The target was a Burkholderia protein containing a lysozyme inhibitor LprI-like N-terminal domain, and the sequence used may represent just one domain. Its binding site combined helices and adjoining loops, with hydrophobic side chains set among many acidic ones.

Target sequence: MRSDQSTSTQRRPCGQRAGIIGAFRHGKQRIRMNTLQYMAIGLAASAMLFAVASDALADDAERAAICKTAEETGYTADIRNCLRLKYEAADKRLNAVYKTKMASLDAQGHARLRNDERRWLKARDAKCAESRQPDAGGTLGLVEVDSCFVDETERRVKVIEAFR

Starting sequence of the 75-residue minibinder: DRLYERGYEEAARNGDADLFERGYRFLRERGLSESAAFALALEAVPAARRRGSPDPERLERRLERIVRIFRRLPR

Predicted structure:
């Protein structure tokens, strides 16, 4: 399921906790290893870093192409494809700033930020669900739901960066 | 503009020609192509009527938000 609330029939990853709270931790292992194992892990890590950088560049190019198509066609399906990719990017950014902020806070700060984020997630989902109004409009309301998720999630990044 | 005329005629079947014209021009002024303005305005027109009454200002607000968000440059 997409992270947007575009249809009621799709399986969710939005029900996958909206991708907040640093669900993906970098796997760090503190294992004593001999020199050959260390060099082998280093080479594998370098290849993975190169692959990750190449994937990020390809993801940016794919998003730009899909959003350019939406500008050219104006079809709501194409606009929704663009918005889903923008949401995924915003969600990744939010997860990254949340993880960084958590690392800078003490235990009381962890609890405050975690609770604030849970409240914000519920508020966002409720607000954006209201964007789909019952009317004669076909898919326009779905585009507005997607737009709301992008806009709210992008705004939250700045709030988390400023969280004390 | 053949796409404009086609959209105008299609919207006119439901009394929505003025809403279509308003939405199409709004999108063109914001740089969408003729094809995109035709498609999005035509899709948006049914959503601009509330309880049978046309609401062109509501149409423009909804379109503005959509266009602003999906066309916003990253970072």
């Amino acid at each position: 399921m997409r992270s947007d609330q575009s249809t009621s029939t799709q399986r969710r990853p939005c029900g996958q906790r909206a991708g907040i709270i640093g669900a993906f931790r970098h796997g760090k292992q503190r294992i004593r290893m001999n020199t050959l194992q260390y060099m082998a892990i280093g080479l594998a890590a370098s290849a993975m870093l190169f692959a990750v950088a190449s994937d990020a560049l390809a993801d940016d190019a794919e998003r730009a192409a899909i959003c350019k198509t939406a500008e050219e066609t104006g079809y709501t399906a194409d606009i929704r494809n663009c918005l889903r990719l923008k949401y995924e990017a915003a969600d990744k950014r939010l997860n990254a700033v949340y993880k960084t902020k958590m690392a800078s806070l003490d235990a009381q700060g962890h609890a405050r930020l975690r609770n604030d984020e849970r409240r914000w997630l519920k508020a966002r989902d409720a607000k954006c669900a209201e964007s789909r109004q019952p009317d004669a409009g076909g898919t326009l309301g779905l585009v507005e739901v997607d737009s709301c998720f992008v806009d709210e999630t992008e705004r939250r990044v700045k709030v988390i960066e400023a969280f004390r | 503009d053949r796409l404009y005329e086609r959209g105008y005629e299609e919207a006119a079947r439901n009394g929505d020609a003025d809403l279509f014209e308003r939405g199409y021009r709004f999108l063109r002024e914001r740089g969408l192509s003729e094809s995109a303005a035709f498609a999005l305005a035509l899709e948006a027109v049914p959503a601009a009527r509330r309880r049978g009454s046309p609401d062109p200002e509501r149409l423009e607000r909804r379109l503005e938000r959509i266009v602003r968000i999906f066309r916003r440059l990253p970072r």

All structures and binding effects described here were computed, and experiments might show something different.

Initially, the binder's third helix lay against target Gly74, Tyr75, Thr76, Ile79 and Leu140. Its fourth helix brought Ile66, Ile69 and Phe70 to the surface, while nearby arginines paired with target carboxylates. Each variant was made from, and compared with, the best design so far, called the baseline.

## Variant 1: R58K

R58K left predicted affinity essentially unchanged. Arg58, in the binder's fourth helix, had only grazed target Gln133, and lysine made no lasting contact. The charge was conserved and there was little interaction to lose. The starting design remained the baseline.

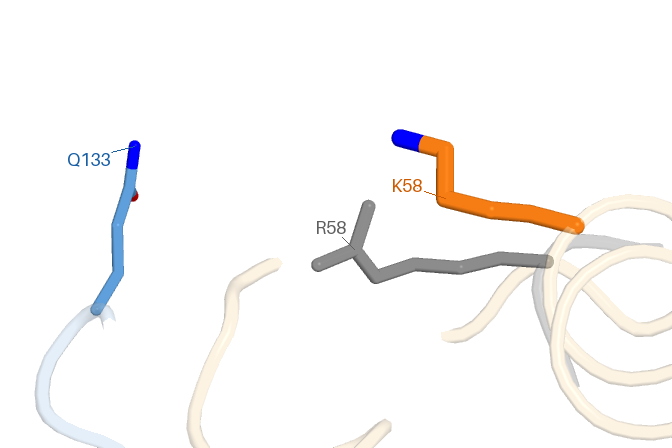
R58K beside target Gln133, with the old side chain gray, the new one orange and target residues blue, as in all close-ups. These views use one predicted model apiece and draw its polar contacts as dashes; only those that persist from model to model count as bonds in the text.

## Variant 2: I69Y

With I69Y, computed binding went down sharply. Ile69, in the fourth helix, had rested against target Ser147, Val150 and Asp151. The variant could not be placed reliably on the target, so its contacts were unknown, but a long, rigid aromatic side chain may have been too large for this spot. Isoleucine was retained.

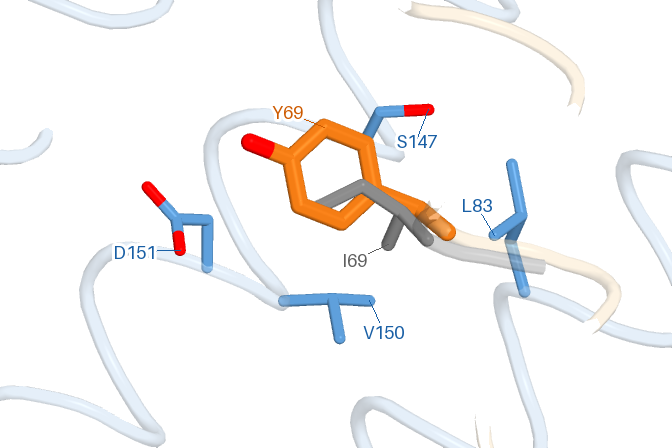
I69Y with target Leu83, Ser147, Val150 and Asp151.

## Variant 3: A36K

The A36K variant was expected to be a weaker binder and was set aside. Ala36, in the third helix, had lightly brushed target residues Glu71 to Gly74. Lysine hydrogen-bonded to the backbone of target Glu71 and leaned on Glu72, but the binder shifted. Its Ser33 and Glu43 lost hydrogen bonds to the target backbone, and its Leu40 left target Ile79. Accommodating the longer side chain apparently cost more than the new contacts returned.

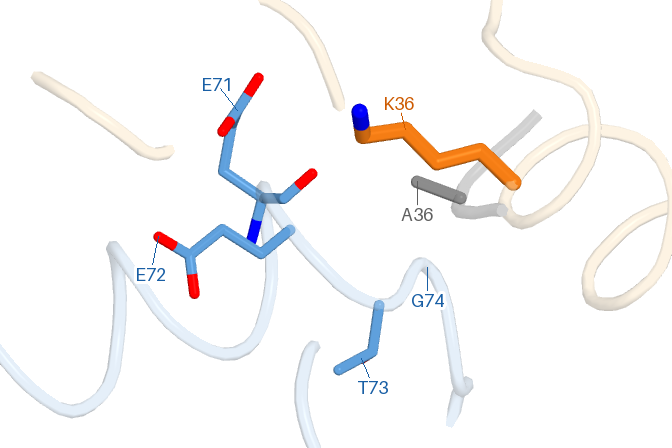
A36K with target Glu71, Glu72, Thr73 and Gly74.

## Variant 4: L32F and R65I

Together, L32F and R65I made the modelled interaction much weaker. Binder loop residue 32 went from no stable contact to a glancing one with target Glu71. In the fourth helix, Ile65 still touched target Glu144 but could not form arginine's salt bridge, and hydrophobic contacts with target Ile79 and Val143 were lost elsewhere. The missing ion pair was a plausible cause, though neither mutation was tested alone. Both were dropped.

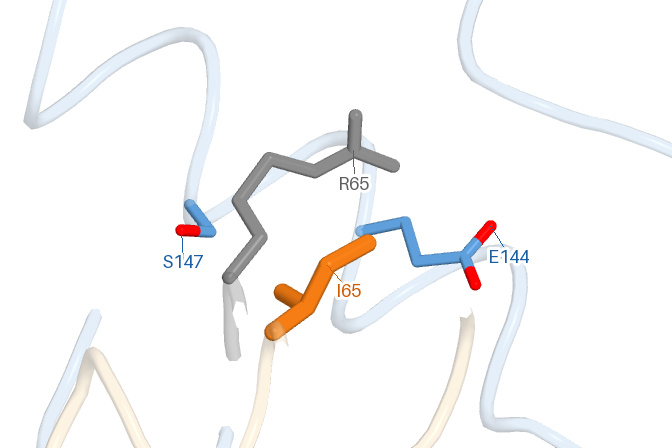
R65I with target Glu144 and Ser147.

## Variant 5: L40N

Predicted affinity held steady with L40N. In the third helix, leucine's contact with target Ile79 gave way to a hydrogen bond from asparagine to the backbone of target Gly74. The binder moved, bringing its Ser35 and Ala36 onto target Thr73 while losing some packing around Leu140 and Val143. Gains and losses seemed to cancel, and the baseline stood.

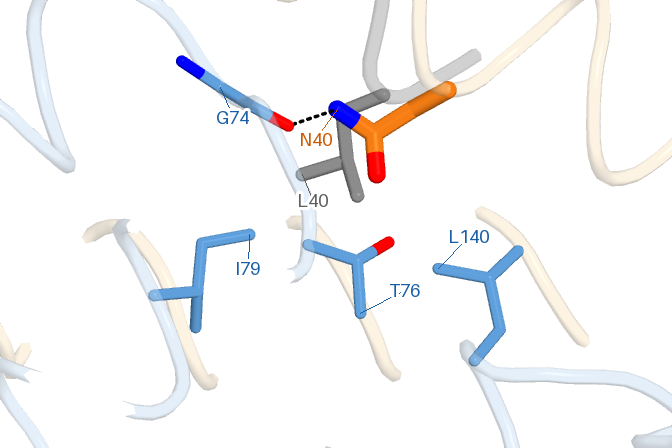
L40N with target Gly74, Thr76, Ile79 and Leu140.

## Variant 6: I66L

I66L increased predicted affinity and became the new baseline. Isoleucine, in the fourth helix, had touched target Leu140, Val143 and Glu144, whereas leucine kept only Leu140. The binder settled into a different position, with Ser35 and Ala36 hydrogen-bonded to the backbone of target Thr73, although several other third-helix contacts disappeared.

Leucine branches farther from the backbone and suits helices well, which may have improved the fit. The Thr73 bonds alone could not explain the gain, since they had also appeared with L40N.

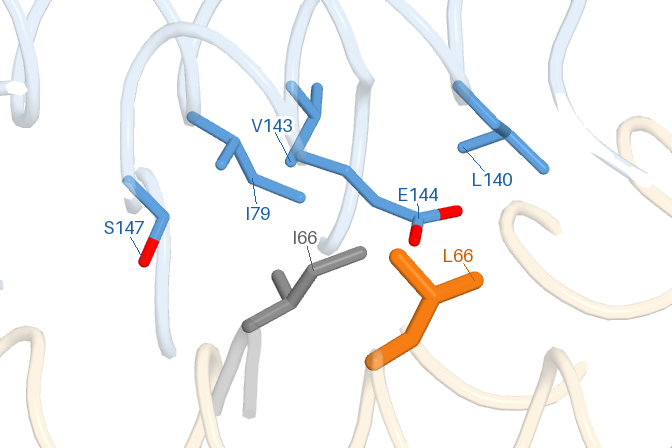
I66L with target Ile79, Leu140, Val143, Glu144 and Ser147.

## Variant 7: R72E

The charge reversal R72E had no appreciable effect on computed binding and was not kept. This fourth-helix residue lost its salt bridge to target Asp151 but preserved its backbone hydrogen bond to target Lys86, which required no particular side chain. Binder Arg68 paired with Asp151 instead, probably compensating.

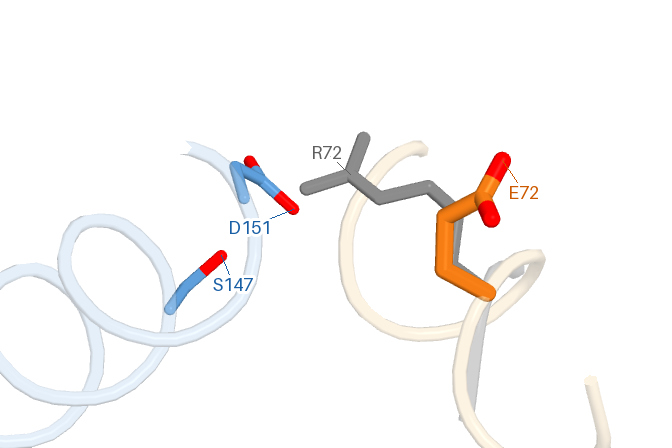
R72E with target Ser147 and Asp151.

## Variant 8: P74S

With P74S, the modelled interaction was about as strong as before. Pro74, in the binder's terminal loop, had lain against target Glu71, and serine offered a hydrogen bond to the same residue. Either kind of contact seemed acceptable there. Proline stayed in the baseline.

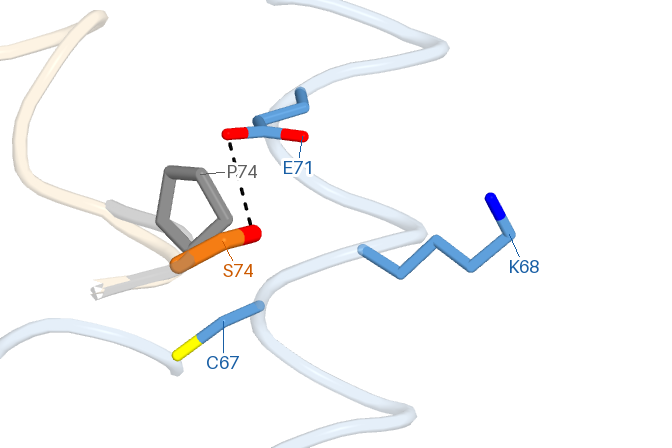
P74S with target Cys67, Lys68 and Glu71.

## Variant 9: A47E

A47E produced no clear change in predicted affinity. In this baseline, third-helix Ala47 had no persistent partner, and glutamate only just reached target Gly138. Binder Arg58 gained a salt bridge to target Asp135, without evident benefit. The baseline was unchanged.

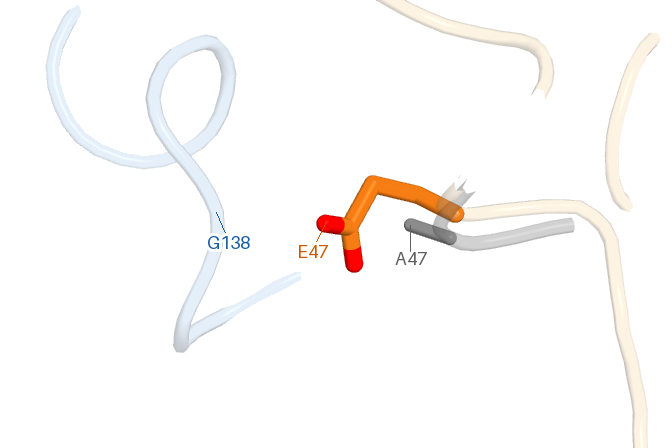
A47E beside target Gly138.

## Variant 10: S53R

Computed binding stayed level with S53R. Neither serine nor arginine at this binder loop position engaged the target, so the added positive charge presumably lay too far from the acidic site to matter. The mutation was not adopted.

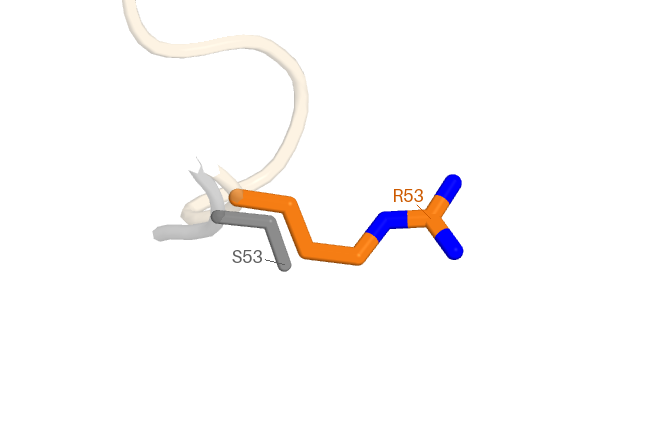
S53R, with no target residue near enough to be drawn.

## Variant 11: R75Q

The R75Q variant was expected to bind about as well as the baseline, which remained in place. The binder's terminal arginine had formed a salt bridge with target Glu154 while sitting near the like charge of target Lys86. Neutral glutamine merely skimmed Lys86. Removing an attraction and a repulsion together may have left the balance intact.

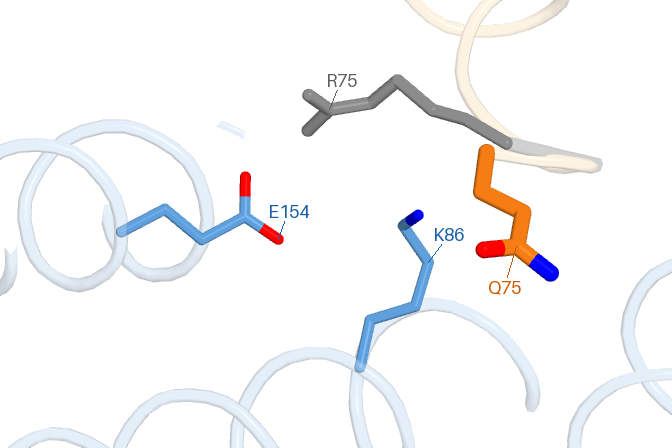
R75Q with target Lys86 and Glu154.

## Variant 12: E43V and R65Y

Combining E43V with R65Y greatly decreased predicted affinity, and both were discarded. Binder Glu43 had hydrogen-bonded to target Thr139 and touched Leu140, while binder Arg65 had formed salt bridges with target Asp135 and Glu144. No dependable bound arrangement emerged for the variant. Valine could not supply that hydrogen bond, nor tyrosine those ion pairs, but their separate contributions were unresolved.

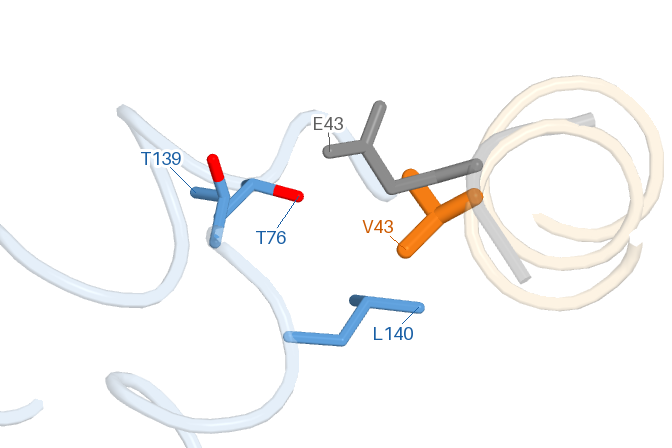
E43V with target Thr76, Thr139 and Leu140, the variant overlaid on the earlier design's pose.

## Variant 13: A36E

A36E made the modelled interaction far weaker, so alanine was kept. The backbone of binder Ala36 had hydrogen-bonded to that of target Thr73. Glutamate lay against target Gly74 instead, and binder Ser33 and Ser35 lost their previous hold, although Ser35 found the backbone of target Glu72. Since lysine had also been unfavorable here, size was the likeliest shared problem, perhaps aggravated in this case by the target's nearby glutamates.

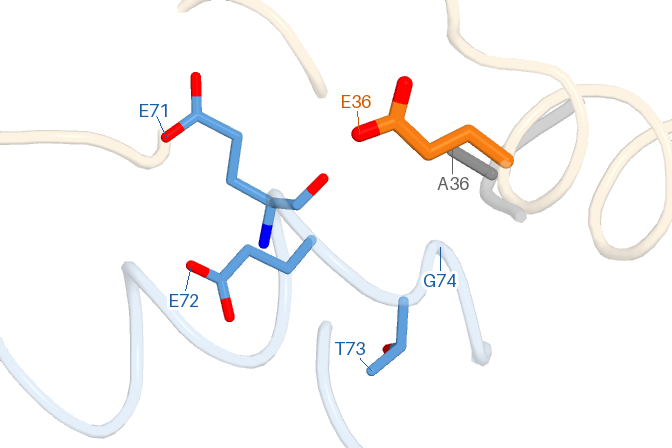
A36E with target Glu71, Glu72, Thr73 and Gly74.

## Variant 14: A47E and R62L

When A47E was paired with R62L, computed binding went up, and both entered the baseline. Fourth-helix Arg62 had hydrogen-bonded to the backbone of target Asp135 and Gly137, touched Leu140 and formed a salt bridge with Glu144. Leucine only lightly met target Asp135, Ala136 and Leu140. Binder Glu47 now lay against target Gly137 and hydrogen-bonded to its backbone.

Because A47E alone had made no difference to the same baseline, the gain appeared to require R62L, either by itself or in cooperation. The shorter leucine may have cleared glutamate's path to the loop.

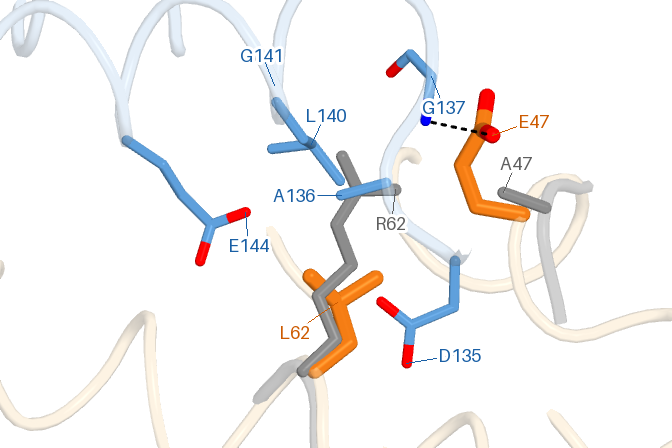
R62L and A47E with target Asp135, Ala136, Gly137, Leu140, Gly141 and Glu144.

## Variant 15: F70M

The F70M variant was expected to be a stronger binder and became the baseline. Methionine, in the fourth helix, touched target Glu71 and Ile79 just as phenylalanine had, and binder Pro74 regained contact with Glu71. These similar contacts did little to explain the improvement, though a flexible, unbranched side chain may have conformed to the surface better than a ring.

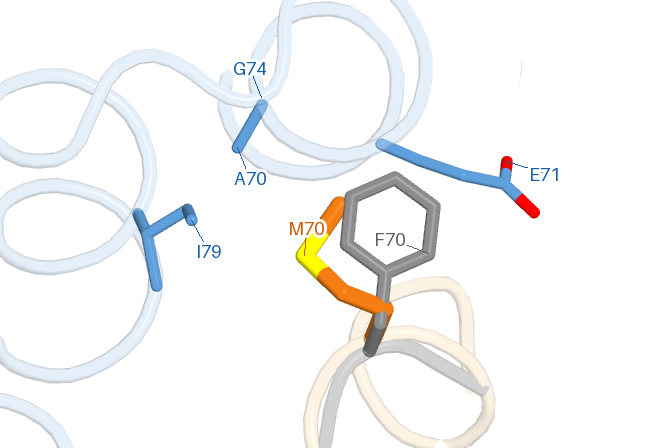
F70M with target Ala70, Glu71, Gly74 and Ile79.

## Variant 16: L40F and L62K

Predicted affinity fell steeply with L40F and L62K, and neither was carried forward. Both leucines had made only light contacts. Binder Phe40 pressed against target Ile79, Thr139 and Leu140, and binder Lys62 formed a salt bridge with target Asp135. However, binder Glu47 lost target Gly137 and ended up near the like charge of Asp135. Added bulk or charge may have disturbed the fit against this loop, but neither mutation could be singled out.

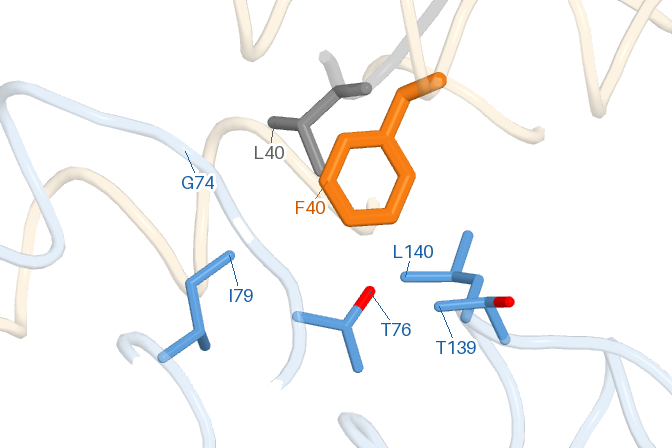
L40F with target Gly74, Thr76, Ile79, Thr139 and Leu140.

## Variant 17: L73H

With L73H, computed binding went down markedly, and leucine was retained. Leu73, at the end of the fourth helix, had nestled among target Ala70, Ile79, Cys82 and Leu83. Histidine kept Leu83 but turned toward target Lys86 and Val150, hydrogen-bonding to Ser147 and Asp151. Binder Pro74 and Arg75 also lost contacts. The new polar bonds apparently could not make up for leaving the hydrophobic patch.

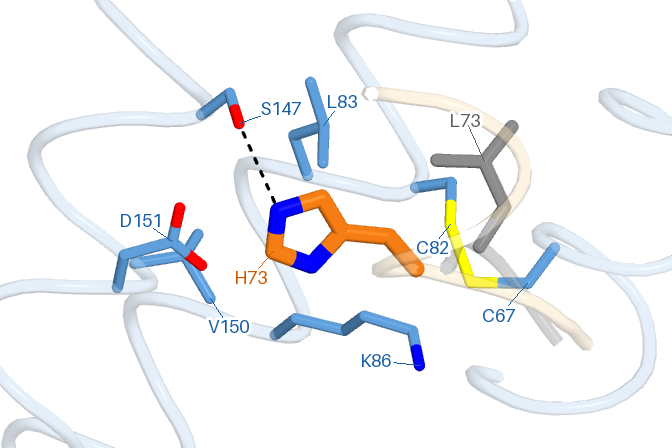
L73H with target Cys67, Cys82, Leu83, Lys86, Ser147, Val150 and Asp151.

## The final design and what the target favored

The best design was variant 15, carrying A47E, R62L, I66L and F70M. It was expected to be a much stronger binder than the starting design, and its interface was modelled with confidence.

Final sequence: DRLYERGYEEAARNGDADLFERGYRFLRERGLSESAAFALALEAVPEARRRGSPDPERLERLLERLVRIMRRLPR

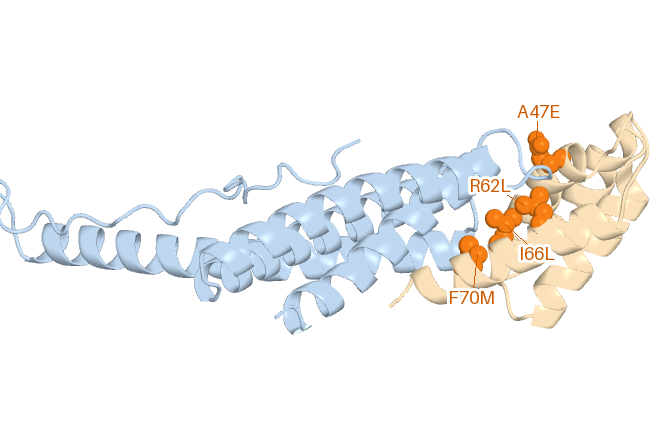
The final complex, with the target pale blue, the binder pale orange and side chains that differ from the start shown as orange spheres.

The predictions favored aliphatic side chains of moderate size along the binder's fourth helix: Leu66 against target Leu140, Ile69 against Val143, Glu144 and Ser147, Met70 against Glu71 and Ile79, and Leu73 in the patch around Cys82 and Leu83. Tyrosine at 69 and histidine at 73 were strongly disfavored.

Around this core, they favored a small residue at binder position 36, apparently letting Ser33, Ser35 and Ala36 reach the backbone of target Glu72 and Thr73. Binder Glu47, bonded to target Gly137, was favored in combination with Leu62. Binder Arg65, paired with target Asp135 and Glu144, seemed worth preserving, as did Glu43, although both were changed only in double mutants. Binder positions 53, 58, 72, 74 and 75 tolerated the substitutions tried, and position 40 accepted asparagine. The main things to avoid were long side chains at 36, Phe40 together with Lys62, and added polar bonds that came at the expense of the hydrophobic fit.